# Tuning a nanobody against a Toprim domain-containing protein

The target was a Toprim domain-containing protein from Cuniculiplasma.

Target sequence: MEPIIVEGDHDVKALREVGITGEIIKINQGISIENFCSRISSQYSKVILLTDFDRKGNELQSKISEILQSYGCKINSRFWYFIDHSFKIKSVEDLPWLLQENQ

Starting nanobody, numbered sequentially along the chain: QVQLVESGGGLVQPGGSLRLSCAASRSISNSVYMGWYRQAPGKERESVASHIFKISPTYADSVKGRFTISRDNAKNTVYLQMNSLKPEDTAVYYCTTLDIYEDTFSWGQGTQVTVSS

Co-folded model of the target and the binder:
Amino acid sequence: MEPIIVEGDHDVKALREVGITGEIIKINQGISIENFCSRISSQYSKVILLTDFDRKGNELQSKISEILQSYGCKINSRFWYFIDHSFKIKSVEDLPWLLQENQ
Amino acid sequence: QVQLVESGGGLVQPGGSLRLSCAASRSISNSVYMGWYRQAPGKERESVASHIFKISPTYADSVKGRFTISRDNAKNTVYLQMNSLKPEDTAVYYCTTLDIYEDTFSWGQGTQVTVSS
């Protein structure tokens, strides 16, 4: 299973509390975002990216996605975009349609 | 994909209560989104309640204060507690979940709720 990239310890605890047991990687604030993404792309070909849903989290989501893609790393942001759009859409009916593959 | 089966619907008088259950065919421990939708005859399907990990549950304005979404991971079940029911709550109710590793939602077949005197 691909690793889930989060911002901090509270996110790790929240994911564990809902029962997620897969690998979770915290963004390393002790190095540049570029260096962090370089390390991730050297170890993984695909990740789930799940930053916070505030302004800082949105910027981080975009920046990490851009850098990881430049290294050829695939990013699953499906859940993140779903949550982010849930605050901004006027009809919840459209969310499941936007996220579902043609069946 | 996980199969979801709703139950707990039925006929109830106005002001009554019902508790809907949504049983999953496998573990919902990776389900980071849970939702209840409803569809009345001749109307579009509408969201009733949503719970996203790290975010407080949200509810349609028409059900706020009356409906509560919850989950029990040990039972692989999602619930909708419906209190102070009104005739306009009459609909088929569907549950849905999204597993964090999947890119598609799972949907149940629905359970009928009828509120009439």

All structures and effects described here are model predictions, and none has been tested experimentally.

## 1. F to K at position 53

The nanobody's F53, in CDR2, rested against the target's A14, L15, V18, L50 and F79. With lysine in its place, predicted affinity decreased, so the starting design remained the parent sequence. The mutant could not be placed reliably on the target, probably because a charged side chain is costly to bury among nonpolar ones.

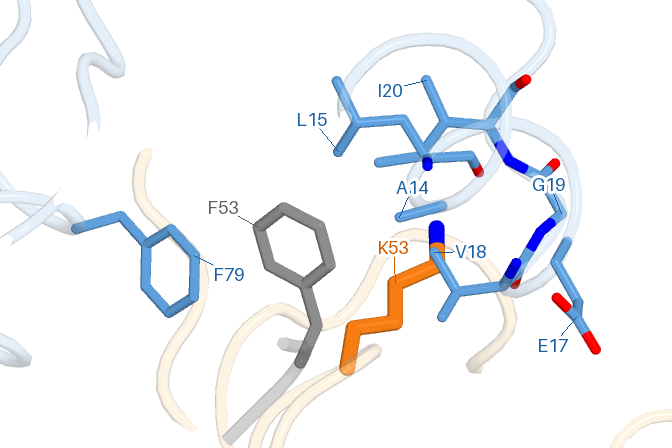
F to K at position 53 near the target's A14, L15, V18 and F79, with the old side chain gray, the new one orange and target residues blue. Only one of the repeated predictions is pictured each time, with dashes for its possible hydrogen bonds; the discussion ignores those that don't recur across predictions.

## 2. N to R at position 30, I to T at position 52

In CDR1, N30 touched the target's I20, while I52 in CDR2 lay against its F79, F82 and I83. The pair of substitutions was predicted to be damaging and was dropped. No dependable complex emerged. Threonine may be too small and polar for that hydrophobic helix face, though the arginine could also be responsible.

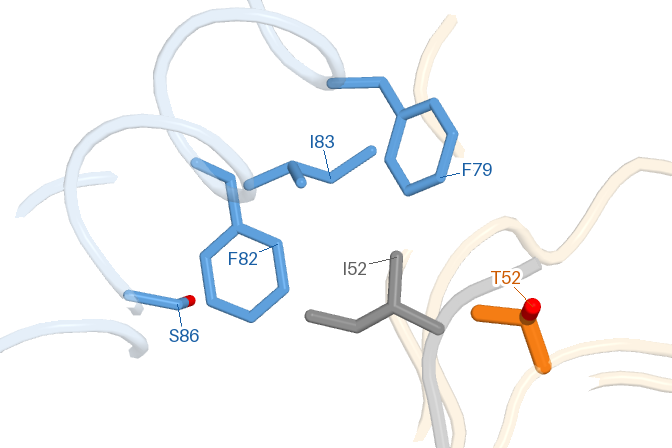
I to T at position 52, with the target's F79, F82, I83 and S86.

## 3. T to K at position 58, L to W at position 98

T58 in CDR2 had no lasting contact with the target, and L98 in CDR3 touched its F79. Predicted binding was improved, and this mutant became the parent sequence.

W98 reached the target's R78, F79, F82 and L99, whereas K58 only grazed F87. The nanobody's Y33 also gained contact with F79, and its D103 formed a salt bridge with R78. Tryptophan's broad ring plausibly covered more of the aromatic helix face, but neither substitution was tried alone.

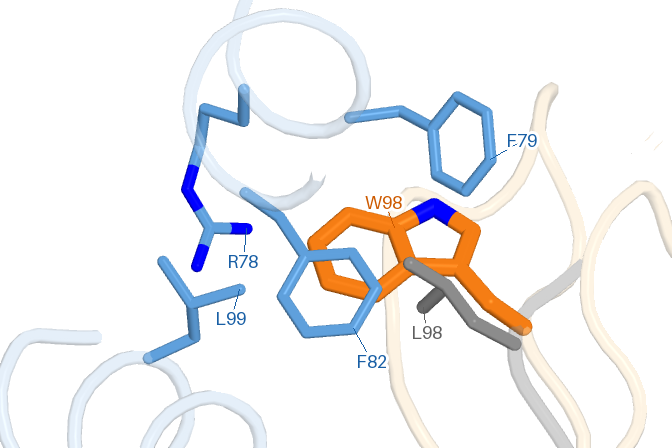
L to W at position 98, with the target's R78, F79, F82 and L99.

## 4. F to L at position 53

In the new parent sequence, the nanobody's F53 contacted the target's A14, L15, L50 and F79. Leucine here was expected to hurt binding badly and was not kept. The binding arrangement became uncertain. Since leucine is also nonpolar, the site seemed to need the size or flat shape of the ring as well.

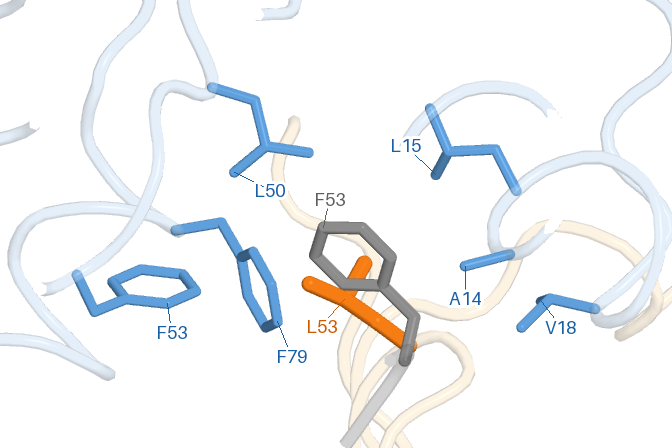
F to L at position 53, with the target's A14, L15, V18, L50 and F79.

## 5. F to S at position 53

Serine replaced the same CDR2 phenylalanine, which lay among the target's A14, L15, L50 and F79. Predicted affinity decreased sharply, and the parent sequence stood. This mutant had no trustworthy placement either. A small polar side chain would leave the hydrophobic site largely empty, consistent with the need for bulk that leucine suggested.

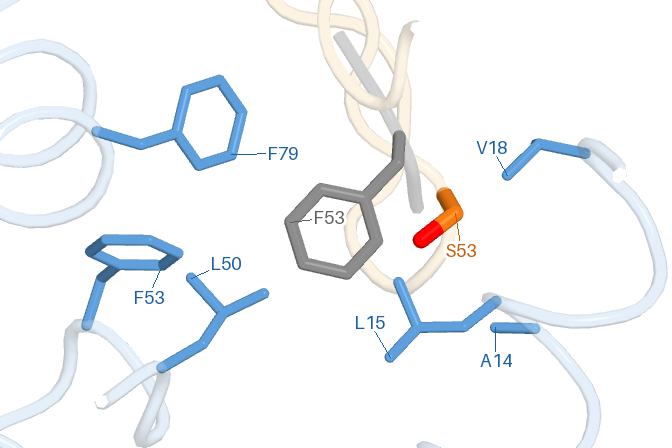
F to S at position 53, with the target's A14, L15, V18, L50 and F79.

## 6. I to F at position 55, K to T at position 58

In the parent sequence, I55 in CDR2 made no persistent target contact, and K58 brushed the target's F87. The mutant underperformed in silico, so neither substitution was carried forward.

F55 met the target's F87, L98 and L99, while T58 had no stable partner. The nanobody shifted, gaining contacts with the target's E2, N76 and F82, but its S29, Y33 and F53 lost G19, F79 and A14, respectively. Those losses may have outweighed the gains, and either substitution could have caused them.

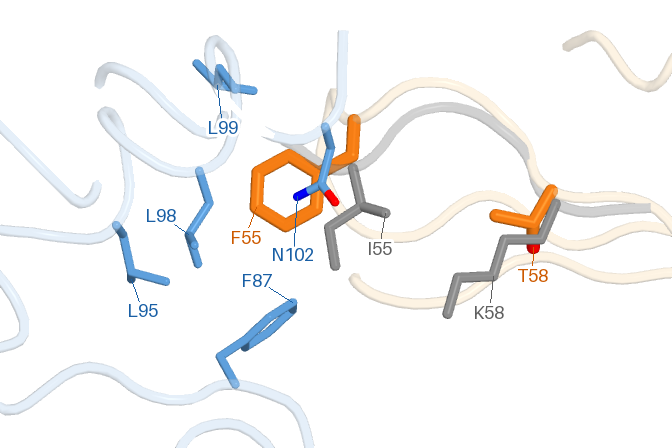
I to F at position 55 and K to T at position 58, with the target's F87, L98 and L99.

## 7. F to L at position 105

F105 in CDR3 leaned on the target's F82, P96 and L99. Leucine was predicted to be advantageous and joined the parent sequence.

L105 retained only F82, the nanobody moved, and its D103 lost the salt bridge to the target's R78. These contacts do not explain the gain, although a smaller side chain may have let the nanobody settle more comfortably.

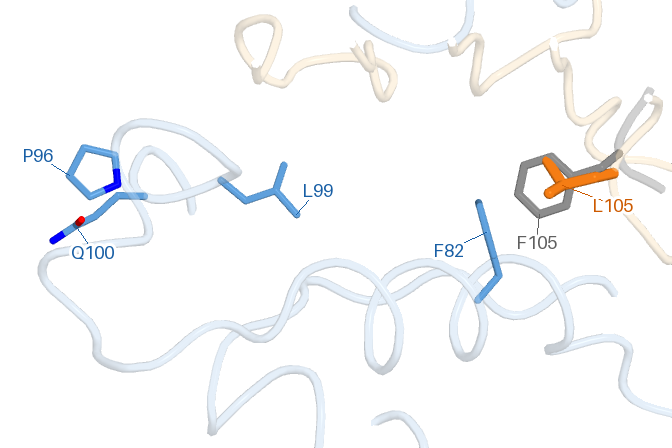
F to L at position 105, with the target's F82, P96, L99 and Q100.

## 8. L to V at position 105

The newly installed L105 touched the target's F82. With valine there, predicted binding was greatly reduced, and leucine stayed.

V105 contacted the target's R78 instead. In the altered orientation, the nanobody's Y101 gained E2, but Y33 lost F79 and I100 lost I4. Valine is shorter and branches next to the backbone, so it may have been unable to reach F82 as leucine did.

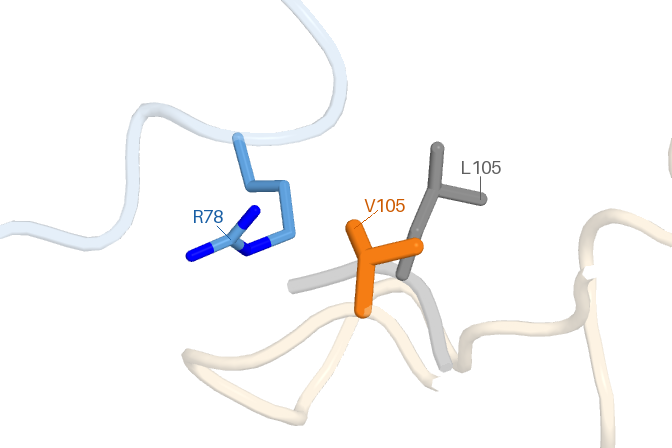
L to V at position 105, with the target's R78.

## 9. W to Y at position 98, Y to N at position 101

Within CDR3, W98 covered the target's R78, F79 and F82, and Y101 lay against its M1, I4 and I48. Together the substitutions were predicted to be severely damaging, and both were discarded. The complex could not be modelled with confidence. Each shrank a large aromatic side chain, probably sacrificing nonpolar contact, but their effects could not be separated.

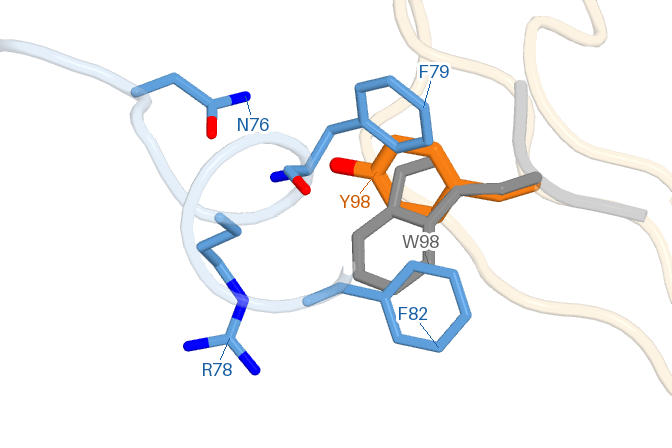
W to Y at position 98, with the target's N76, R78, F79 and F82.

## 10. Y to V at position 101, E to P at position 102

Y101 in CDR3 contacted the target's M1, I4 and I48, while neighboring E102 just skimmed its N76. Predicted affinity decreased steeply, leaving the parent sequence in place. No reliable binding mode was found. Valine may have lacked tyrosine's reach, proline may have distorted the loop, or both.

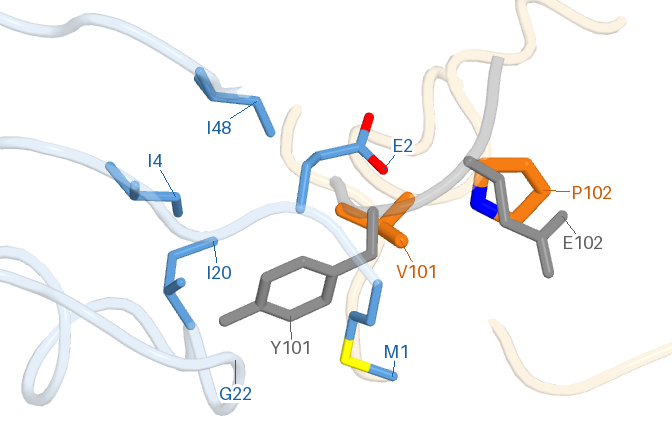
Y to V at position 101 and E to P at position 102, with the target's M1, I4 and I48.

## 11. L to Y at position 105

Tyrosine took the place of L105, the CDR3 residue resting on the target's F82. The mutant underperformed by a wide margin in silico and was set aside.

Y105 made only glancing contact with F82. The nanobody repositioned, picking up contacts that included a hydrogen bond from N30 to the target's T21, while S29 lost G19, Y33 lost F79 and I52 lost I83. With leucine ahead of phenylalanine, valine and tyrosine, the position appeared to suit a nonpolar side chain of intermediate size.

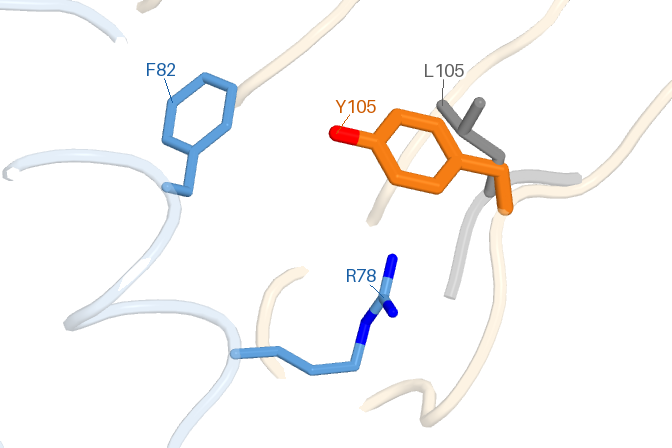
L to Y at position 105, with the target's R78 and F82.

## 12. S to P at position 29

S29 in CDR1 sat against G19 in a target loop. Proline was expected to hurt binding substantially, so serine was retained.

P29 scarcely met G19, and the nanobody changed position. Its D103 regained the salt bridge to R78, but N73 lost a hydrogen bond to the backbone of the target's V18, K54 lost contact with A14 and L105 left F82. Proline's rigid ring may have kept CDR1 from fitting closely against the loop.

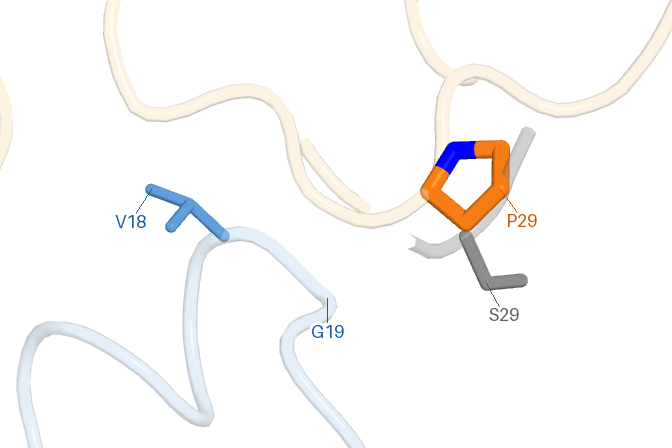
S to P at position 29, with the target's V18 and G19.

## 13. I to Y at position 55

I55 in CDR2 still had no consistent partner on the target. With tyrosine, predicted affinity increased, and the mutant became the parent sequence.

Y55 lay against the target's own F53 and F87. Elsewhere, the nanobody's S29 formed a backbone hydrogen bond with I20, Y37 contacted V92 and D103 hydrogen-bonded to N76, although K54 lost A14. The ring probably benefited from its aromatic neighbors. Phenylalanine had found a partly different site in mutant 6, but that mutant also differed at positions 58 and 105, so the role of tyrosine's hydroxyl remained unclear.

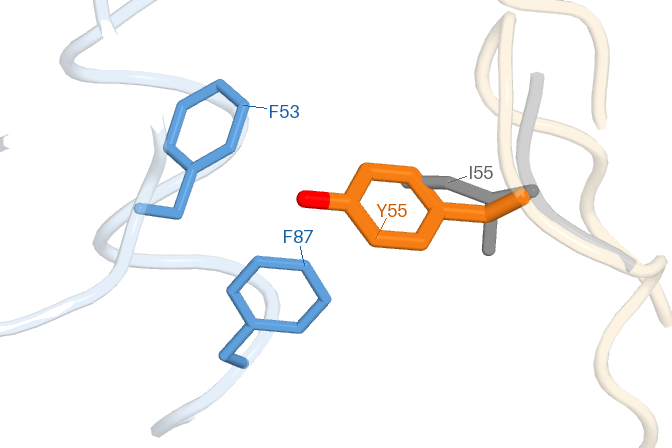
I to Y at position 55, with the target's F53 and F87.

## 14. Y to E at position 33

Y33 in CDR1 touched the target's F79 and F82. Predicted binding was much reduced with glutamate, which was not adopted.

E33 made no sustained target contact. The nanobody was displaced: its F53 gained neighbors, but S29 lost G19 and I20, and Y37 lost V92. A negative charge was likely a poor replacement for a ring beside two phenylalanines.

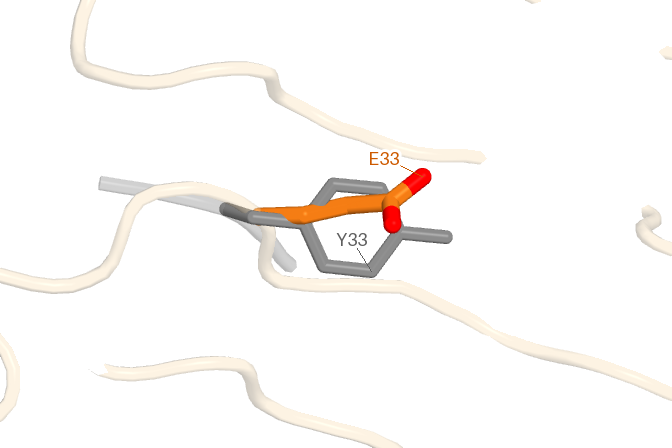
Y to E at position 33, with no target residue close enough to be drawn.

## 15. N to L at position 30, Y to R at position 55

N30 in CDR1 lightly touched the target's V18, G19 and I20, and Y55 in CDR2 contacted the target's F53 and F87. This combination was predicted to be highly damaging, and the parent sequence was kept.

L30 settled against I20, but R55 only brushed the target's F53. The nanobody's S29 lost its backbone bond to I20, and Y37 lost V92. Giving up the aromatic contacts at position 55 was a plausible cause, though the leucine may have contributed.

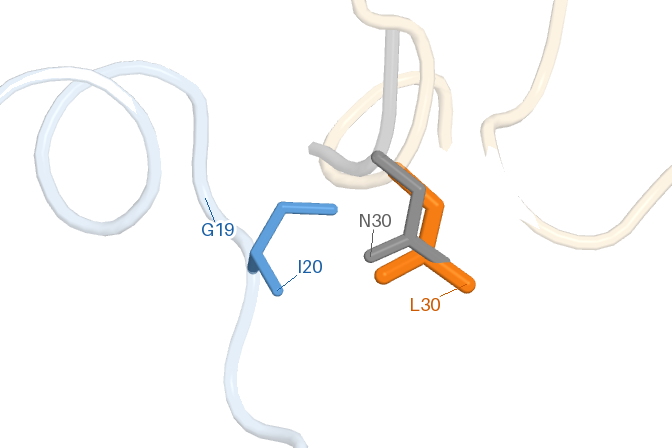
N to L at position 30, with the target's G19 and I20.

## 16. Y to W at position 101

Y101 in CDR3 rested on the target's M1, I4 and I48. Tryptophan caused a large decrease in predicted affinity and was not carried forward.

W101 kept those partners, added the target's E2 and I20, and hydrogen-bonded to the E2 backbone, while the nanobody's D103 lost its hydrogen bond to N76. The contacts do not readily account for so large a drop. The bulkier ring may have strained CDR3.

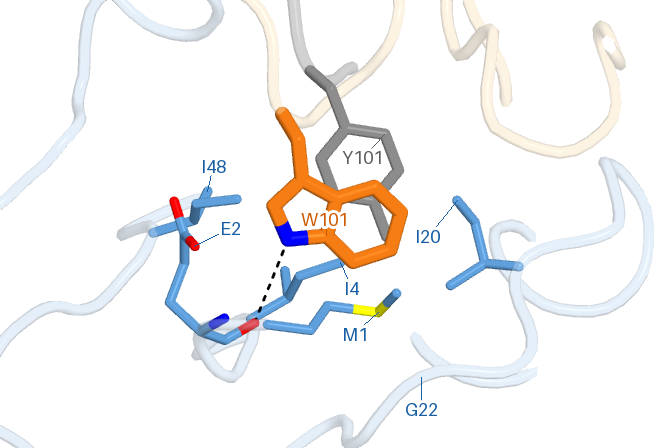
Y to W at position 101, with the target's M1, E2, I4, I20 and I48.

## The best design and what the target wanted

Mutant 13 was the best overall, with a confidently modelled interface and much stronger predicted binding than the starting nanobody. It combined I to Y at position 55, T to K at position 58, L to W at position 98 and F to L at position 105.

Final sequence: QVQLVESGGGLVQPGGSLRLSCAASRSISNSVYMGWYRQAPGKERESVASHIFKYSPKYADSVKGRFTISRDNAKNTVYLQMNSLKPEDTAVYYCTTWDIYEDTLSWGQGTQVTVSS

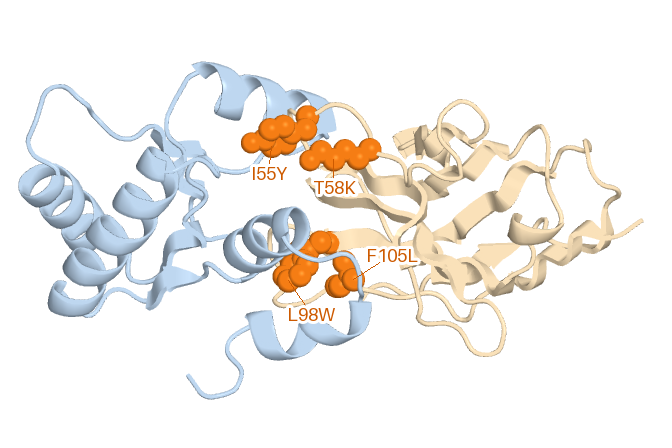
The final complex, with the target pale blue, the nanobody pale orange and the side chains that differ from the start as orange spheres.

The predictions favored broad aromatic and hydrophobic coverage of the target's F79 and F82, supplied by the nanobody's Y33 and W98, with a medium-sized leucine at position 105. In CDR2, they favored phenylalanine at position 53 for the site formed by the target's A14, L15, L50 and F79, and tyrosine at position 55 beside the target's F53 and F87. The nanobody's I52, I100 and Y101 extended the nonpolar contact, although I100 was never varied and I52 was changed only in a pair.

Polar contacts completed the modelled interface: the nanobody's S29 and N73 bonded to the target backbone at I20 and V18, D103 bonded to N76, and K54 formed salt bridges with D11 and D52. Of these, only position 29 was varied.

The predictions argued against charge at positions 33 and 53, smaller side chains at 53, proline at 29, valine or tyrosine at 105, and tryptophan at 101. They favored side chains that fitted each site while preserving the surrounding contacts, even over larger ones that touched more of the target.